The binder covers a surface of a DUF1436 domain-containing protein from Hyphomicrobiales that takes in the N-terminal loop, a second loop and a helical stretch rich in proline and aromatic residues, and several neighbouring strands. The binder is a 69-residue minibinder that meets this surface with its own strands and a long C-terminal loop. All structures and changes in binding described here are computed, and none has been checked by measurement.

Target: MSRTGILPSRQCADIHRTERFISVEPLSGYSLIAREDDGYVIYLAPDASDAELGRALLDALGRSRFIWPPDEPEFFKAERYMRCYRDWQQDIMSRYGYRTKREAYKSMEWCRAKRSEGRTSIYPHKRDKPEYWTDLPPDRTVVIPETADAAMAGAALRLALDRCE

Starting binder: MRRRLIRRVRKNIDDDIEVEVRFIEVEDDDGPRTLITMTFKNKKTGERVTITLPETLPSNAFRLDEDYI

Every substitution is in the binder, and each mutant is compared with its parent, the best design up to that point.

The first mutant combines F40→L, P54→V and D65→N. F40 sits on strand 3 against the target's Y30, W68, P69 and P70, P54 touches target Y81, and D65 forms salt bridges with target R10 and K114. The interface is predicted to become weaker. No reliable pose emerges, so the loss of a ring and of a charge are both only suspects.

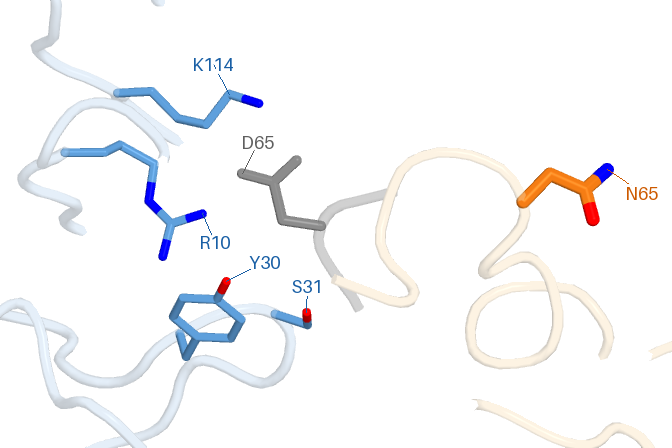
D65→N near target R10, S31 and K114, with the mutant laid onto the parent's pose, the old side chain gray, the new one orange and target residues blue. The close-ups each come from a single predicted structure, whose polar contacts are dashed; the text goes by what most predictions agree on, which may be fewer bonds.

S59→R and N60→G alter the long loop, where S59 hydrogen-bonds to the backbone of target E131 and W133, and N60 to target H16 and Y85. The pair strengthens predicted binding and becomes the parent. R59 lies against target Y132, the G60 backbone bonds to target R35, and binder R63 switches its salt bridge from target D135 to D14. Glycine may let the loop settle differently, though the two substitutions cannot be separated.

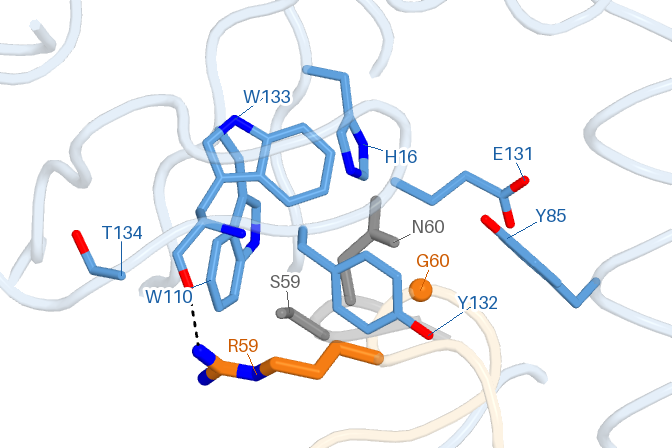
N60→G and S59→R with target H16, Y85, E131, Y132 and W133.

F40→L returns with V49→M and L57→F. F40 occupies its aromatic and proline patch, V49 touches target P70, and L57 rests on target Y81 and M82. Computed affinity moves sharply downward. All three stay hydrophobic, which suggests that shape matters, but there is no dependable pose to inspect.

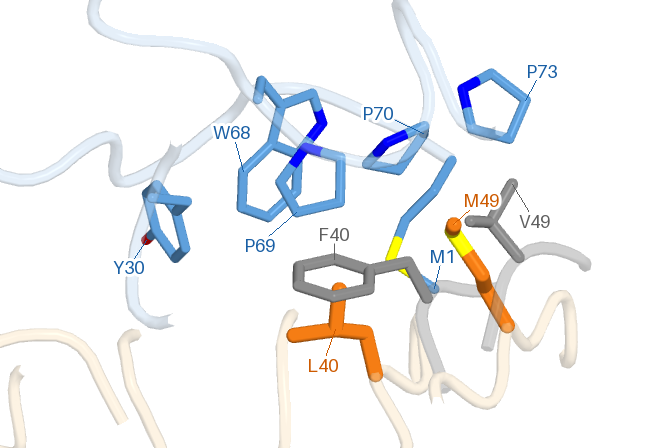
F40→L and V49→M with target Y30, W68, P69, P70 and P73.

P58→D and R63→Q replace a proline lying on target M82, Y85 and E131 and the arginine paired with target D14. Predicted affinity turns out lower. D58 puts a negative charge near target E131, while Q63 keeps a backbone bond to target I33 but loses the salt bridge. Either could be costly.

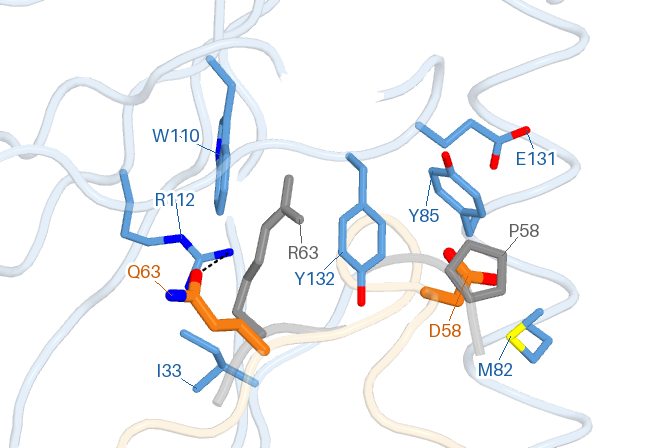
R63→Q and P58→D with target I33, M82, Y85, R112 and E131.

D15→N and L64→V change a loop residue with no steady target contact and one whose backbone bonds to target R112. Of parent and mutant, the better predicted binder is the mutant, so both are kept. N15 stays clear of the target and V64 only grazes target S31 and R112, leaving the gain unexplained by contacts.

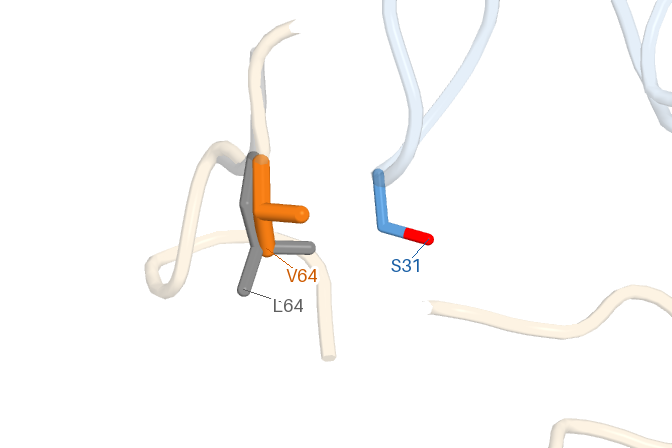
L64→V beside target S31.

Next come E55→K, at a residue brushing target Y132, and R63→E, at the arginine that bridges to target D14 and lies on I33 and W110. The modelled interface becomes weaker. The pose shifts, K55 finds no lasting partner, and E63 ends up near target D135. An acid probably suits this acidic neighbourhood poorly.

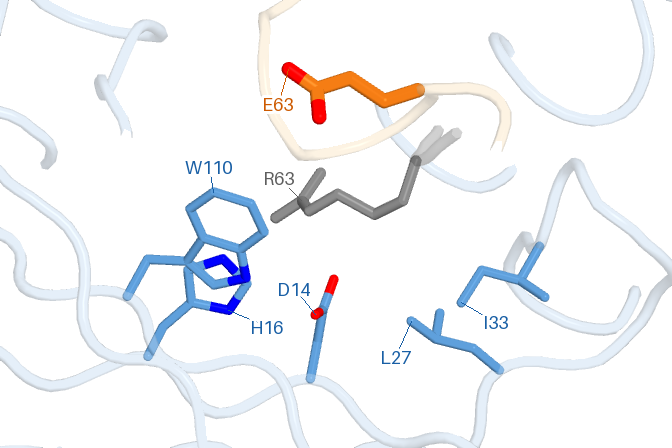
R63→E with target D14, H16, L27, I33 and W110.

F40→V with R63→E changes both the ring on target Y30 and W68 and the partner of target D14. This greatly weakens predicted binding. The complex cannot be placed with confidence, perhaps because two separate attachment points are disturbed at once.

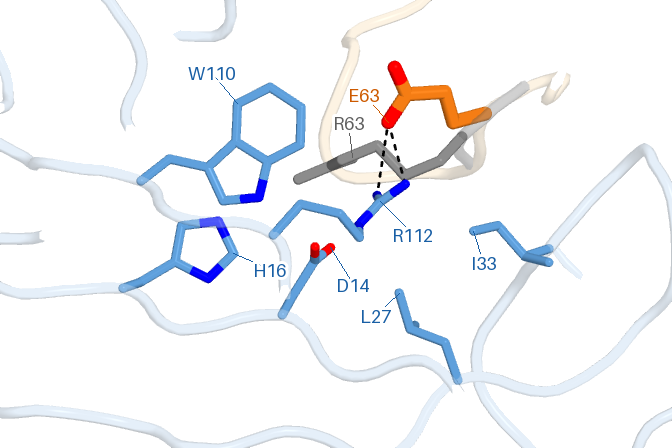
R63→E with target D14, H16, W110 and R112.

V49→L and G60→A each add a carbon. V49 now touches target P69, P70 and P73, and the G60 backbone bonds to target R35 and E131. Expected affinity moves steeply downward. L49 meets the same prolines, while A60 touches target Y85 and W133 and loses the E131 bond. Crowding or reduced loop flexibility is plausible, but the contacts do not decide it.

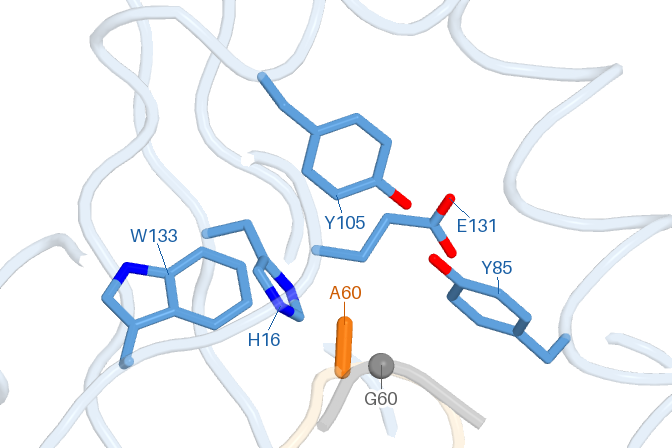
G60→A with target H16, Y85, E131 and W133.

L53→I changes a single strand 4 residue that rests on target L32. Computed affinity turns out higher, and this is the new parent. I53 still meets L32, and binder L57 and P58 regain contact with target M82, L57 also with Y81. Isoleucine's β-branch favors strands and may help position the loop that follows.

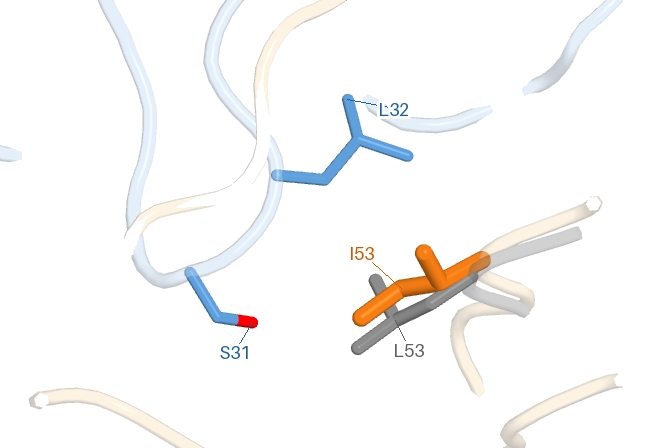
L53→I beside target S31 and L32.

R63→E now comes alone. Here the arginine pairs with target D14, hydrogen-bonds to H16 and the I33 backbone, and lies along L27, W110 and R112. The better predicted binder is the parent. E63 merely brushes target S31 and L32, and binder D67 loses its salt bridge to target K114. The site seems to call for arginine's reach and positive charge.

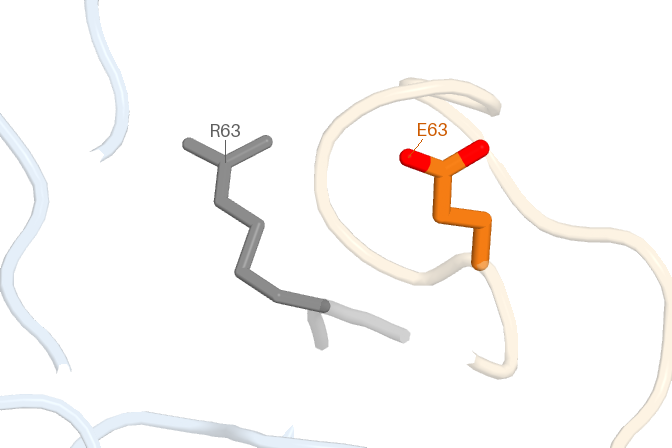
R63→E with the parent laid onto the new pose and no target residue close enough to draw.

N12→D adds a charge on strand 1, where the asparagine has no steady contact in this parent. The interface is predicted to be about as strong as before, and the parent stays. D12 only skims target T4 and G5, so the position is probably peripheral.

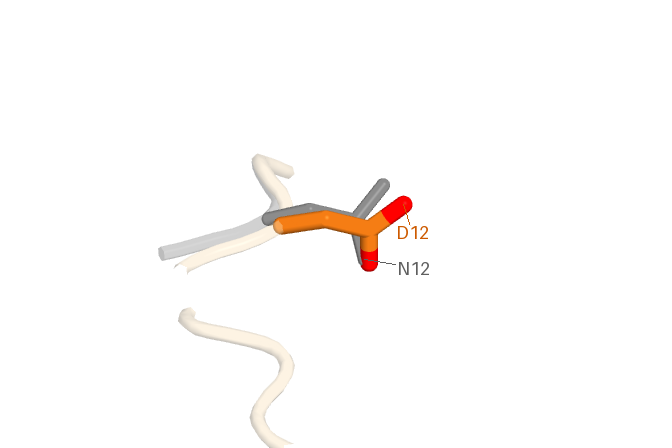
N12→D, with no target residue close enough to draw.

I13→V shortens a side chain on target W68, and V49→F enlarges one on target P70 and P73. Together they weaken modelled binding considerably. V13 still reaches W68 and F49 adds target P69, so lost packing at these sites is no ready explanation. The ring may be too bulky against the rigid prolines.

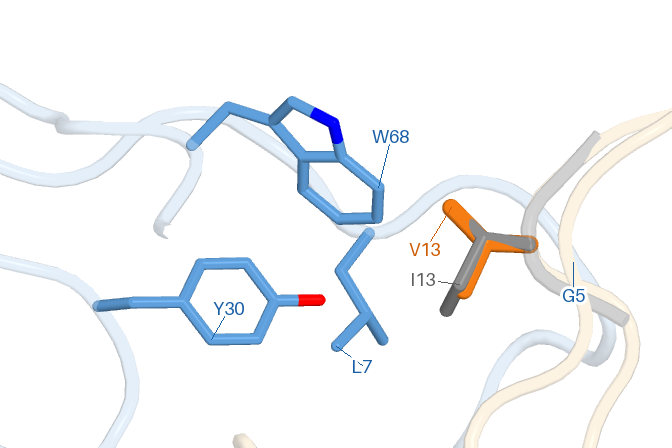
I13→V with target G5, L7, Y30 and W68.

F62→G removes the loop's ring from target L32 and Y81. Predicted affinity moves far downward. G62 hardly touches the target, and neighbouring binder R63 loses its bonds to target D14 and H16. The ring apparently both covers a hydrophobic spot and holds the arginine in place.

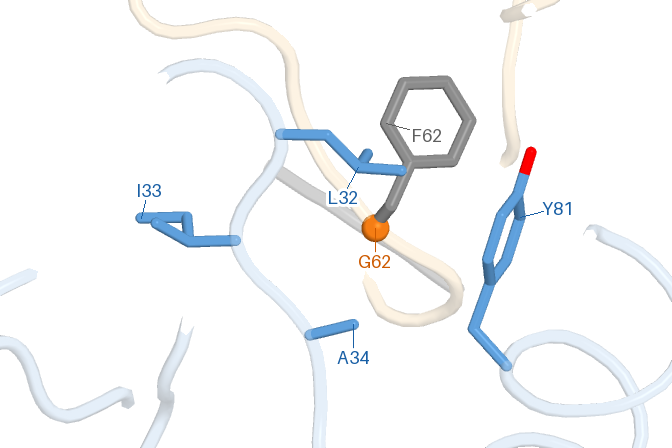
F62→G with target L32, I33, A34 and Y81.

I51→F and P58→I replace a strand 4 residue on target P69 and F76 and the proline on target M82, Y85 and E131. Computed affinity turns out lower. F51 additionally reaches target L32, but I58 makes only glancing contact and binder L57 leaves target Y81 and M82. The loosened loop may outweigh the added contact.

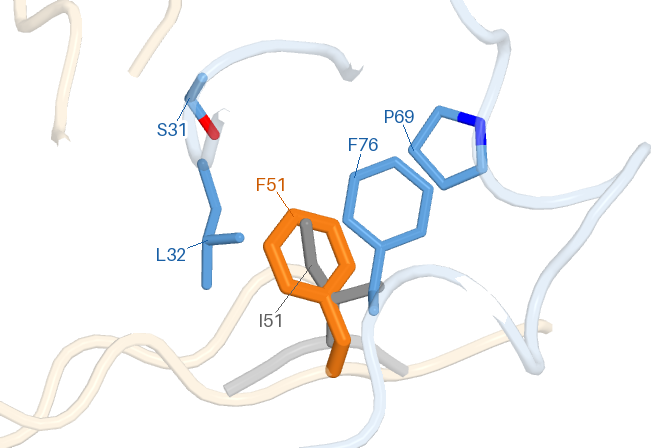
I51→F with target S31, L32, P69 and F76.

I13→V, D14→G and F40→L trim two residues that touch target W68, along with binder D14, which has no steady contact. The parent is the better predicted binder by a wide margin. V13 leaves W68, and L40 picks up target M1 but loses Y30. Thinner packing is a likely cause, and glycine may also loosen strand 1.

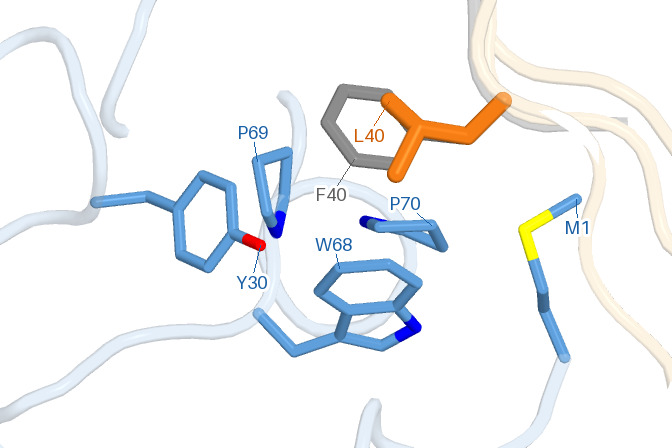
F40→L with target M1, Y30, W68, P69 and P70.

I13→L, L57→K and D67→L alter the contacts with target W68, with Y81 and M82, and with K114, respectively. The interface is expected to become much weaker. No trustworthy pose is found. Putting a charge on a hydrophobic patch and removing a salt bridge could each contribute.

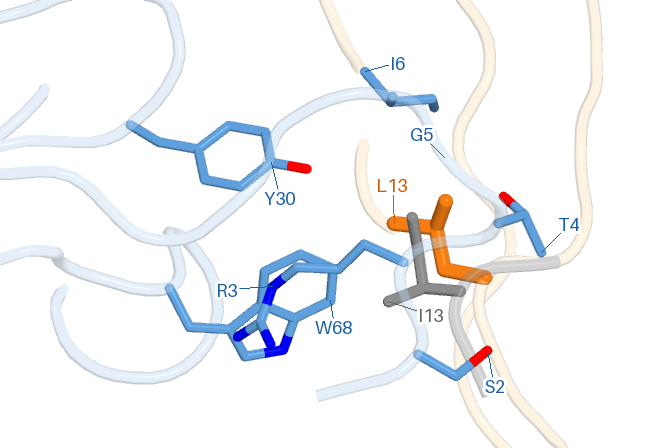
I13→L with target T4, I6, Y30 and W68.

L35→D, K41→L and R48→K lie on strands 3 and 4, and none of the old residues steadily touches the target. The trio strengthens predicted binding and is carried forward. The new residues make no steady contact either, so any benefit is presumably indirect, through the binder's fold or overall charge.

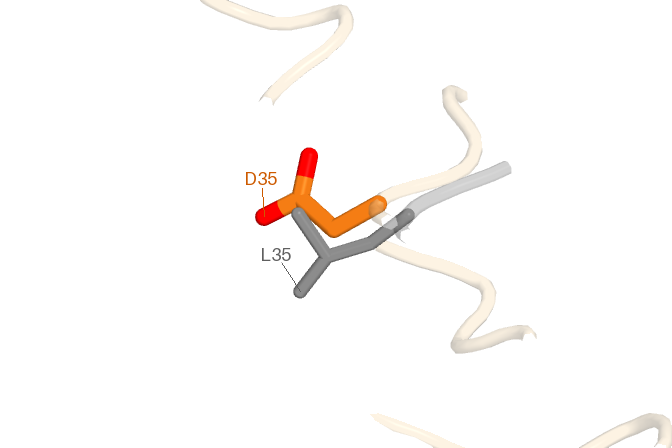
L35→D, with no target residue close enough to draw.

D14→G and V49→F change a binder residue that grazes target R3 and the valine on target P70 and P73. Modelled affinity moves a long way downward. G14 has no steady contact, and F49 again adds target P69. Every larger residue tried at 49 has fared badly, which hints at limited room, though none was tried alone.

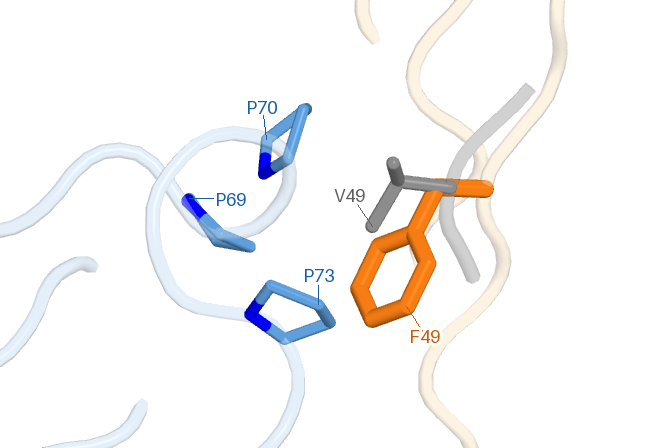
V49→F against target P69, P70 and P73.

F40→L is now made by itself, at the ring spanning target Y30, W68, P69 and P70. Predicted affinity turns out much lower. L40 keeps the other three contacts but loses Y30. Leucine probably cannot fill the patch as a flat ring does, which fits the poor showing of every mutant lacking F40.

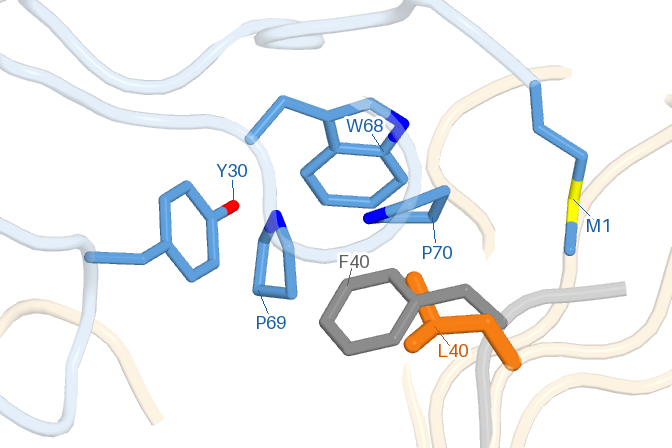
F40→L with target M1, Y30, W68, P69 and P70.

The best design carries D15→N, L35→D, K41→L, R48→K, L53→I, S59→R, N60→G and L64→V. It has a confidently modelled interface and is predicted to bind far better than the start.

Final binder: MRRRLIRRVRKNIDNDIEVEVRFIEVEDDDGPRTDITMTFLNKKTGEKVTITIPETLPRGAFRVDEDYI

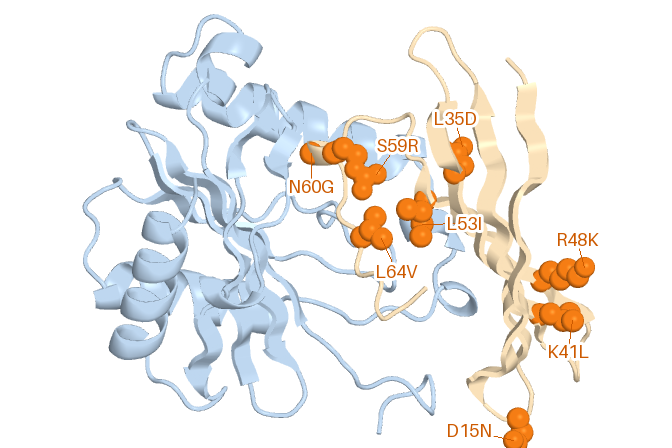
The final complex, with the target pale blue, the binder pale orange and side chains that differ from the start as orange spheres.

The predictions favor three anchors above all, each supported by a single substitution: binder F40 across target Y30, W68, P69 and P70, binder F62 on target L32 and Y81, and binder R63 reaching target D14 and H16. They also prefer isoleucine to leucine at binder position 53, against target L32.

With less certainty, since these changed only in combination, they favor aliphatic residues at binder positions 13, 51 and 57, a compact valine at 49, proline at 58, glycine at 60, and aspartates at 65 and 67 facing the target's basic R10 and K114. Binder Y68 contacts the target extensively but was never varied. The changes to avoid are shrinking either phenylalanine, placing an acid at 63 and, probably, adding bulk against the target's prolines.